Substitutions in a nanobody designed against a Methylococcales plasmid stabilization system protein

The target is a plasmid stabilization system protein from Methylococcales, or possibly one domain of it.

Target sequence: MPELANVRITANFSRNLDDIESFFAQLSQPKQFESLLDQLFDTIIPNLQQFPLIGKDFLAELPGSVEGITTLQKIKARMSENASIRQYTSKDYLVLYLHKDQEITLLAIKHHRQLYFHVR

Starting nanobody, numbered sequentially rather than by an antibody scheme: QVKLEESGGGLVQAGGSLRLSCAASERKALLMDTAWFRQAPGAEREFVAVISGLNGNTYYADSVKGRFTISRDNAKVTVYLQMNNLKREDTAVYFCAVAVGNILSPDESDYDYWGQGTQVTVSS

The predicted pose of the binder on its target:
């Protein structure tokens, strides 16, 4: 019997949603935020529940240098062996999430044109 | 900002039933944990039940297990508390609250948004 991963959010993810909502409200485009919520409920979350490893390993992209490899190995060593921080990519949004066992934790979300995830 | 509106309180005889509703103003509340707390006259507010927004997992205070059921309707963005076999000690103001994290917490300090409360009175 296949088990679906449990999905949860963080306070940071919720704050990111509030920021995106405010951004679209300032542009007089509140329907764009409703579209994001539709994508979360209808596509993103169901995909993560069924395919927890669908995102790219956020820390596995290595720079071409030895220093990059060492830095990533140190970060990975502090994580549980069965945990990974991953990036799910949709058309308009990037979602950073933690996968551990049968649990998905949504850590951050940004529009694809933003340069950085905002994590506090 | 999430605004919460409780309804469904009232006067009921012991052994009877009531269903409380907690309607949220924003669809993003569906991602959050929603809990019920209650406060009897002269008492501290106490945890009753919580439901996870994403997983549907629930957790109940021992005093209400088997008598109360928490559930949700995603289309209405509403969480319900079905209260059966009501007892006089269930008399209280019932509050709904949401937490932006999903930890199924019985601790009221973990909750970020609160409703104004609805009175439940159980008479003999």
């Amino acid at each position: 019997m296949p088990e679906l991963a449990n999905v949860r959010i963080t306070a940071n993810f919720s704050r990111n949603l509030d920021d995106i909502e405010s951004f679209f409200a300032q542009l007089s485009q509140p329907k764009q935020f409703e579209s994001l919520l539709d994508q979360l409920f209808d596509t993103i979350i169901p995909n993560l529940q069924q395919f927890p490893l669908i995102g790219k390993d956020f820390l596995a992209e290595l720079p071409g240098s030895v220093e990059g490899i060492t830095t990533l190995q140190k970060i990975k060593a502090r994580m549980s062996e069965n945990a990974s921080i991953r990036q799910y990519t949709s058309k308009d949004y990037l979602v950073l999430y933690l996968h551990k066992d049968q649990e998905i934790t949504l850590l951050a979300i940004k529009h694809h044109r933003q340069l950085y995830f905002h994590v506090r | 900002q999430v605004k919460l509106e409780e309804s469904g309180g009232g006067l009921v005889q012991a052994g009877g039933s009531l269903r409380l509703s907690c309607a949220a103003s924003e669809r993003k509340a569906l991602l959050m944990d929603t809990a019920w707390f209650r406060q009897a006259p002269g008492a501290e507010r106490e945890f009753v039940a919580v439901i996870s927004g994403l997983n549907g997992n629930t957790y109940y205070a021992d005093s209400v297990k088997g008598r109360f059921t928490i559930s949700r309707d995603n289309a209405k963005v509403t969480v319900y508390l079905q209260m059966n076999n009501l007892k006089r000690e269930d008399t209280a103001v019932y509050f709904c609250a949401v937490a932006v994290g999903n930890i199924l917490s019985p601790d009221e300090s973990d909750y970020d948004y609160w409703g104004q409360g609805t009175q439940v009175t159980v008479s003999s």

All structures and binding outcomes described here are computed predictions, and none has been measured experimentally.

The mutant R27K/L31T is far inferior to the starting design by the score. In the starting binder's CDR1, R27 forms salt bridges with target E34 and D38 and lies against L37, while binder L31 rests on target F41. The mutant cannot be placed reliably, so the shorter cation and the smaller, more polar threonine cannot be judged separately. The starting design remains the running best.

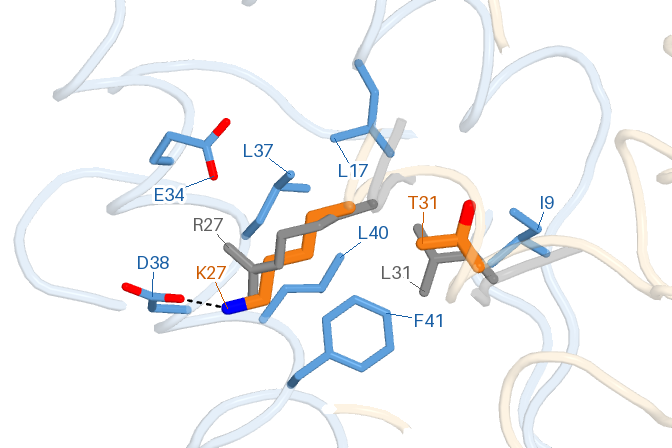
R27K/L31T near target E34, L37, D38 and F41, with old side chains in gray, new ones in orange and target residues in blue. In every panel, a dashed line is a polar contact in that particular model; the discussion ignores those that don't recur across predictions.

L30K/L31F is predicted to be very damaging and is discarded. Both leucines originally touch target F41. The lysine keeps that contact, and the phenylalanine reaches target I9, L17, L37, L40, F41 and I45. This wider hydrophobic contact does not explain the loss, and neither change is tested alone.

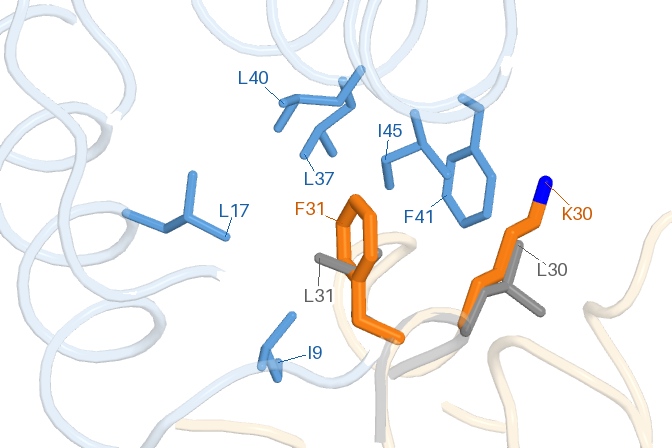
L30K/L31F with target I9, L17, L37, L40, F41 and I45.

With L30R/N102T, predicted binding is improved, and this mutant becomes the running best. Arginine lies against target F41, as leucine did. In CDR3, threonine gives up the asparagine's packing against target R8 and its hydrogen bond to the I9 backbone. Elsewhere, binder R27 gains a hydrogen bond to the target E34 backbone, and binder L31 and L54 pick up target I9 and I45, respectively. These gains may outweigh the losses, but neither change can be credited individually.

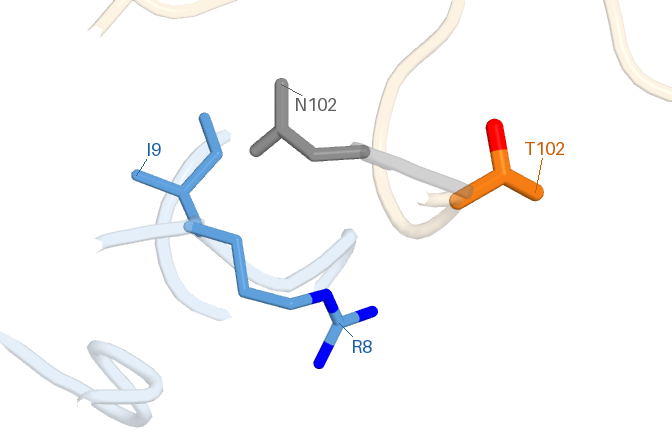
N102T beside target R8 and I9.

R30F is computed to be unfavorable, so arginine stays. The new ring only grazes target F41, and the bond from binder R27 to the target E34 backbone disappears, although binder N55 gains a hydrogen bond to target N6. A long, flexible arginine may settle against F41 more easily than a rigid ring.

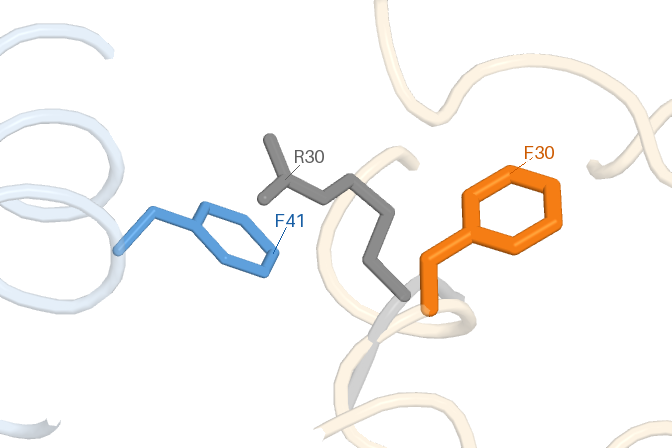
R30F next to target F41.

Predicted binding is reduced for R30A/T102S, which is not kept. Alanine still meets target F41, and neither threonine nor serine at binder position 102 holds a stable contact. Binder R27 again loses its bond to the target E34 backbone, and binder N55 leaves target N6. The repeated loss of that bond suggests that R30 helps to position CDR1.

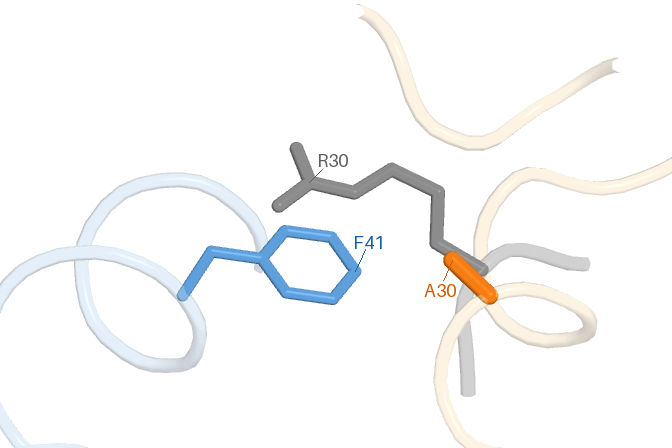
R30A next to target F41.

G101A/T102S is superior by the score, and both changes enter the running best. Where glycine only brushed target R8, I9 and T10, alanine packs against T10 and A11. Binder S102, unlike the preceding threonine, engages the target strand: it rests against R8, bonds to it through its own backbone, and hydrogen-bonds with the I9 backbone, including a main-chain pairing. Binder V100 gains a backbone hydrogen bond to target S14 and binder K28 reaches target L37, while binder V100 and I103 lose their packing against target I9 and R8, respectively. Alanine, being less flexible than glycine, may steady CDR3 along the strand.

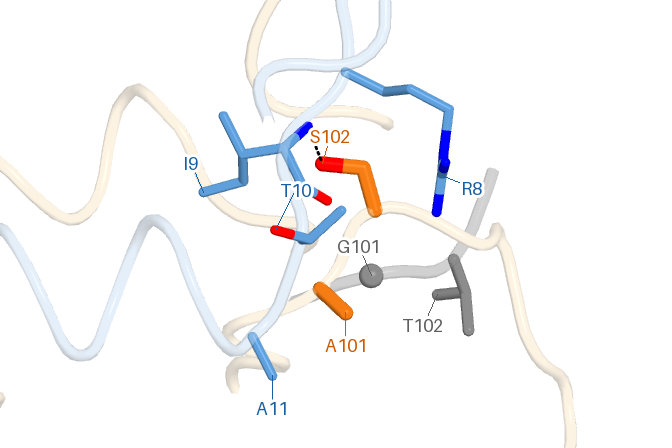
G101A/T102S with target R8, I9, T10 and A11.

L31V/A101F is predicted to be highly harmful and is set aside. In the running best, binder L31 touches target I9 and F41, and binder A101 sits against target T10 and A11. No dependable binding geometry emerges for the mutant. Valine may be too short or phenylalanine too bulky, but there are no new contacts to decide between these readings.

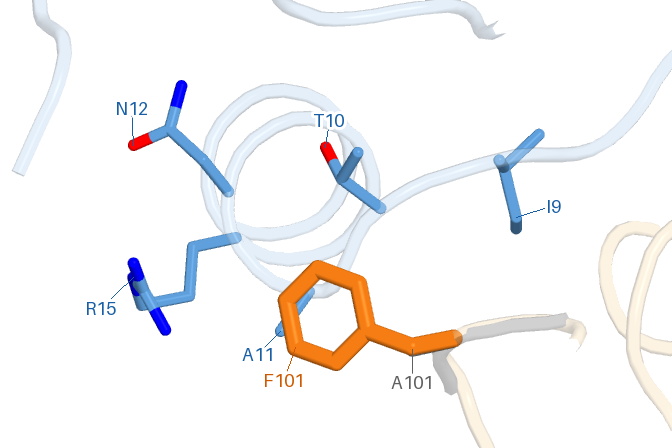
A101F, laid onto the earlier design's pose, with target I9, T10, A11, N12 and R15.

For R27Y/Y113K, predicted binding is greatly reduced, and the running best stands. Binder Y27 packs against target L37 and F41 but lacks the arginine's salt bridges to E34 and D38 and its bond to the E34 backbone. Binder Y113 had only a marginal contact with target D18, and lysine makes no lasting one. Lost charge pairing at position 27 is the likelier cause, though it is not isolated.

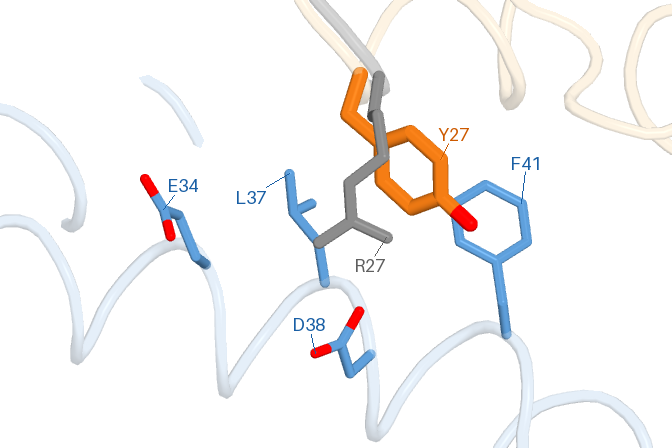
R27Y with target E34, L37, D38 and F41.

A101M is computed to be strongly unfavorable, and alanine is retained. Methionine loses the packing against target T10 and A11 and finds no stable replacement. Binder V100 also loses its contact with target A11 and its bond to S14, and binder K28 leaves target L37. The site appears too tight for a long side chain, which probably displaces the loop.

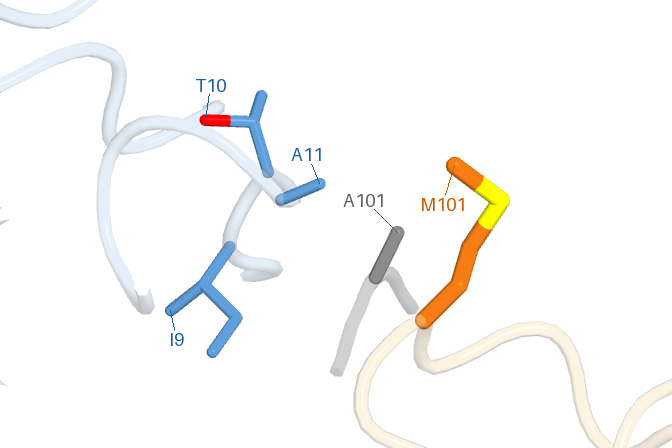
A101M with target I9, T10 and A11.

M32Y is predicted to be advantageous and is carried forward in the running best. The CDR1 methionine only skims target I9 and S14, whereas tyrosine packs against I9. Its broad, rigid ring plausibly covers this hydrophobic side chain better than a flexible methionine does.

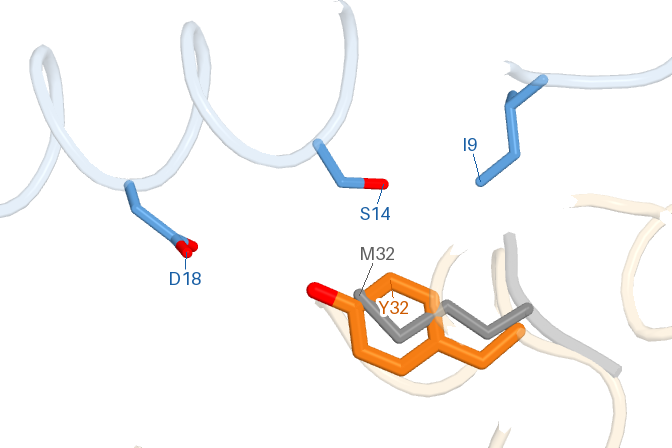
M32Y with target I9, S14 and D18.

K28Y/R30W is far inferior by the score and is dropped. Before the changes, binder K28 forms salt bridges with target D18 and E21 and lies along F33 and L37, while binder R30 meets target F41. The mutant's placement is too uncertain to assign contacts. Exchanging two flexible cations for bulky aromatics may spoil both charge pairing and fit.

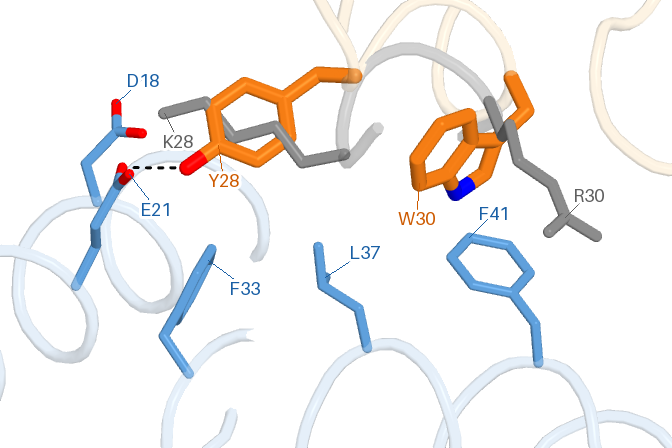
K28Y/R30W with target D18, E21, F33, L37 and F41.

K28L/L31Y is predicted to be severely damaging and is not adopted. The binder takes up a different pose, in which L28 touches target S14 and the lysine's salt bridges are gone. Binder Y31 trades the leucine's contact with target F41 for S14, L17, D18, F33 and L37, with a hydrogen bond to D18. These new contacts apparently cannot replace the original arrangement.

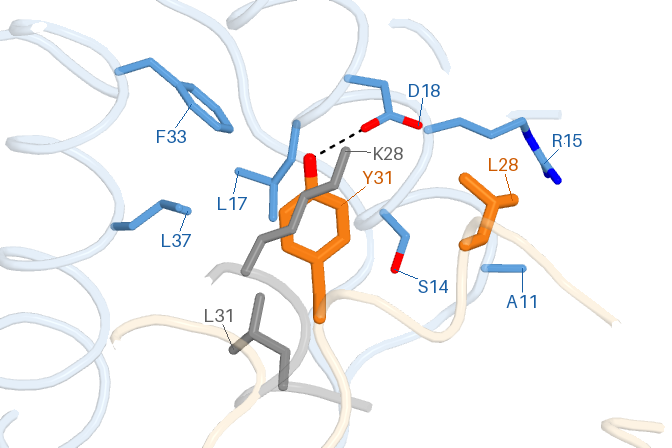
K28L/L31Y with target S14, L17, D18, F33 and L37.

The reversion A101G reduces predicted binding, so alanine stays. Packing against target T10 and A11 fades to glancing contact with I9, T10 and A11. This single change isolates the value of the alanine methyl group, which probably both fills a small space and restrains the backbone.

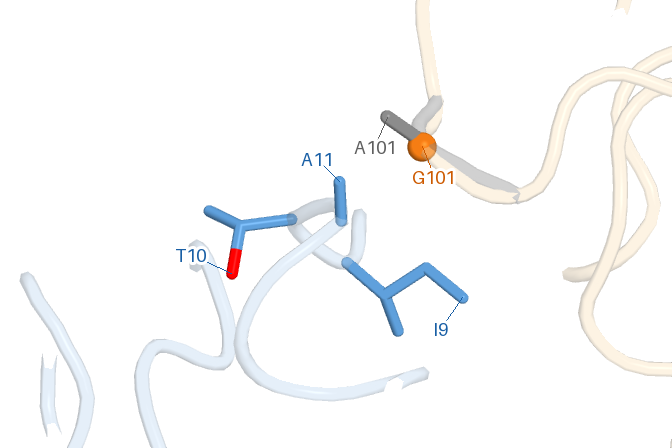
A101G with target I9, T10 and A11.

With E26N/V100T, predicted binding is essentially unchanged, and the running best is not replaced. Asparagine turns a close approach of like charges, binder E26 and target E21, into a hydrogen bond. Threonine keeps the backbone bond to target S14 but loses the valine's packing against A11 and S14. A gain and a loss may cancel, or both may be minor.

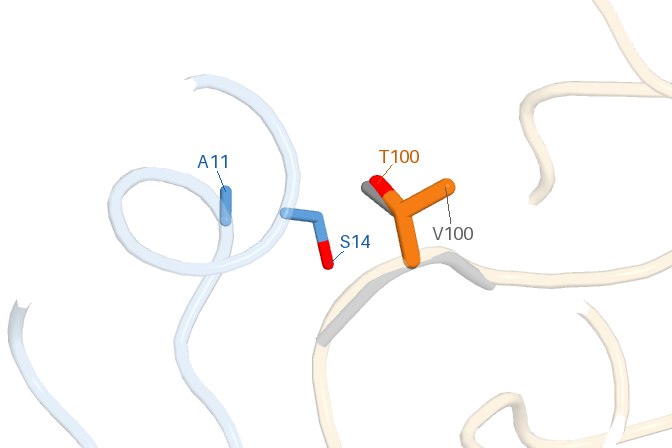
V100T beside target A11 and S14.

Y32N is predicted to be harmful, and tyrosine is kept. Asparagine makes only faint contact with target I9 and S14, where the ring had packed against I9. Together with the methionine result, this suggests that binder position 32 benefits from a broad surface that reaches I9.

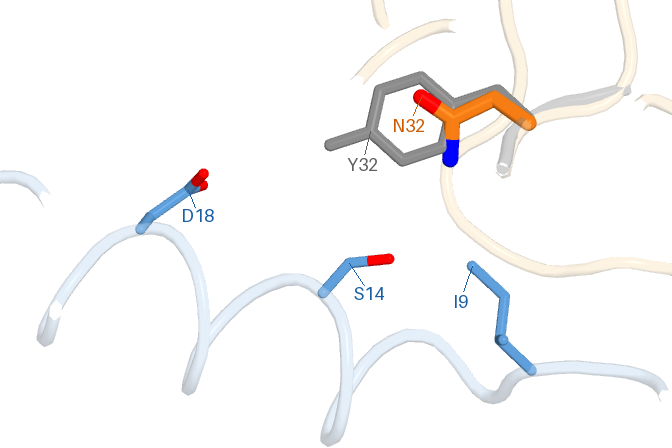
Y32N with target I9, S14 and D18.

K28N/R30I is computed to be highly unfavorable and is discarded. Binder N28 still touches target L37 but loses F33 and the salt bridges to D18 and E21. Binder I30 stays against target F41, yet binder R27 loses its bond to the target E34 backbone. A new hydrogen bond from binder N55 to the target V7 backbone does not compensate. The missing lysine charge is a likely cause, although replacing R30 may contribute.

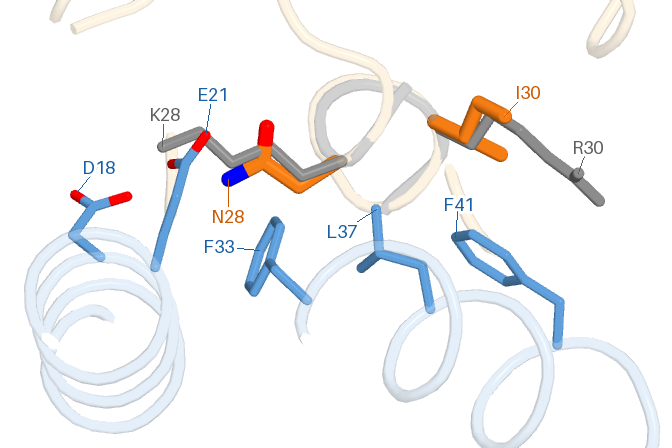
K28N/R30I with target D18, E21, F33, L37 and F41.

For K28S/Y32I, predicted binding is sharply reduced, leaving the running best in place. The prediction yields no trustworthy arrangement of the complex. Serine cannot reproduce the lysine's salt bridges to target D18 and E21, and isoleucine removes the ring that met target I9, so either change could be responsible.

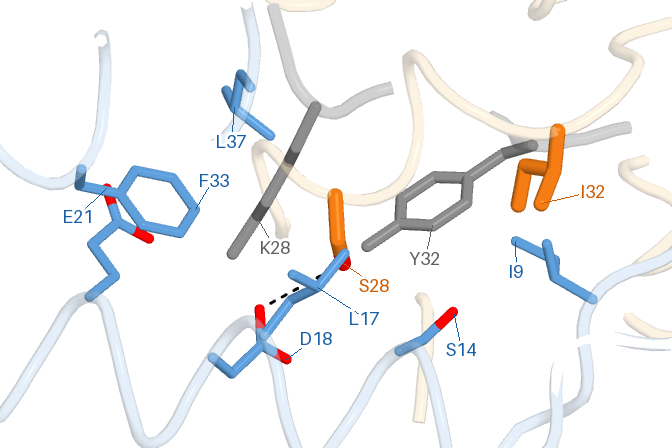
K28S/Y32I with target I9, S14, D18, E21, F33 and L37.

S102T is predicted to be tolerated, with no clear gain, and serine stays. Threonine preserves the packing against target R8 and the hydrogen bonds to the I9 backbone, and adds a bond from its own backbone to R8. Since T102 had no stable contact when its binder neighbor was G101, engagement here seems to depend more on the surrounding loop than on the choice between serine and threonine.

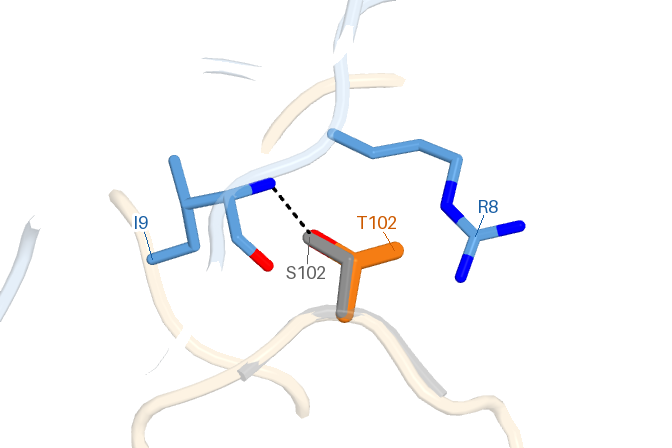
S102T beside target R8 and I9.

The overall best design is L30R/M32Y/G101A/N102S. It is far superior to the starting design by the score, and its interface is predicted with confidence.

Final sequence: QVKLEESGGGLVQAGGSLRLSCAASERKARLYDTAWFRQAPGAEREFVAVISGLNGNTYYADSVKGRFTISRDNAKVTVYLQMNNLKREDTAVYFCAVAVASILSPDESDYDYWGQGTQVTVSS

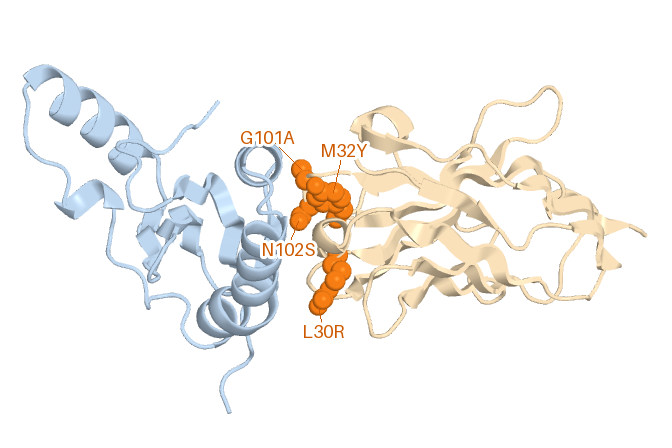
The whole final complex, with the target in pale blue, the binder in pale orange and side chains that differ from the start as orange spheres.

Against this target, the predictions favor a positively charged CDR1 facing the acidic helical surface. Binder R27 pairs with target E34 and D38, and binder K28 with target D18 and E21, while both also lie against target L37. Every mutant replacing either residue is far inferior by the score, although each carries a second change. Beside target F41, the favored binder residues are arginine at 30 and leucine at 31, the latter likewise varied only in pairs. Tyrosine at binder position 32 covers target I9, and the unvaried CDR2 residue L54 rests against target V7 and R8.

In CDR3, the predictions favor small residues close to the target strand: alanine at 101 against target T10 and A11, and serine or threonine at 102 for bonding to the target I9 backbone, with binder V100 against target A11 and S14. They disfavor glycine or a bulky residue at 101, phenylalanine at 30, asparagine at 32, and mutants that remove the CDR1 salt bridges. Larger aromatics at 31 touch more of the target, but in the pairs tried, that extra contact does not bring better predicted binding.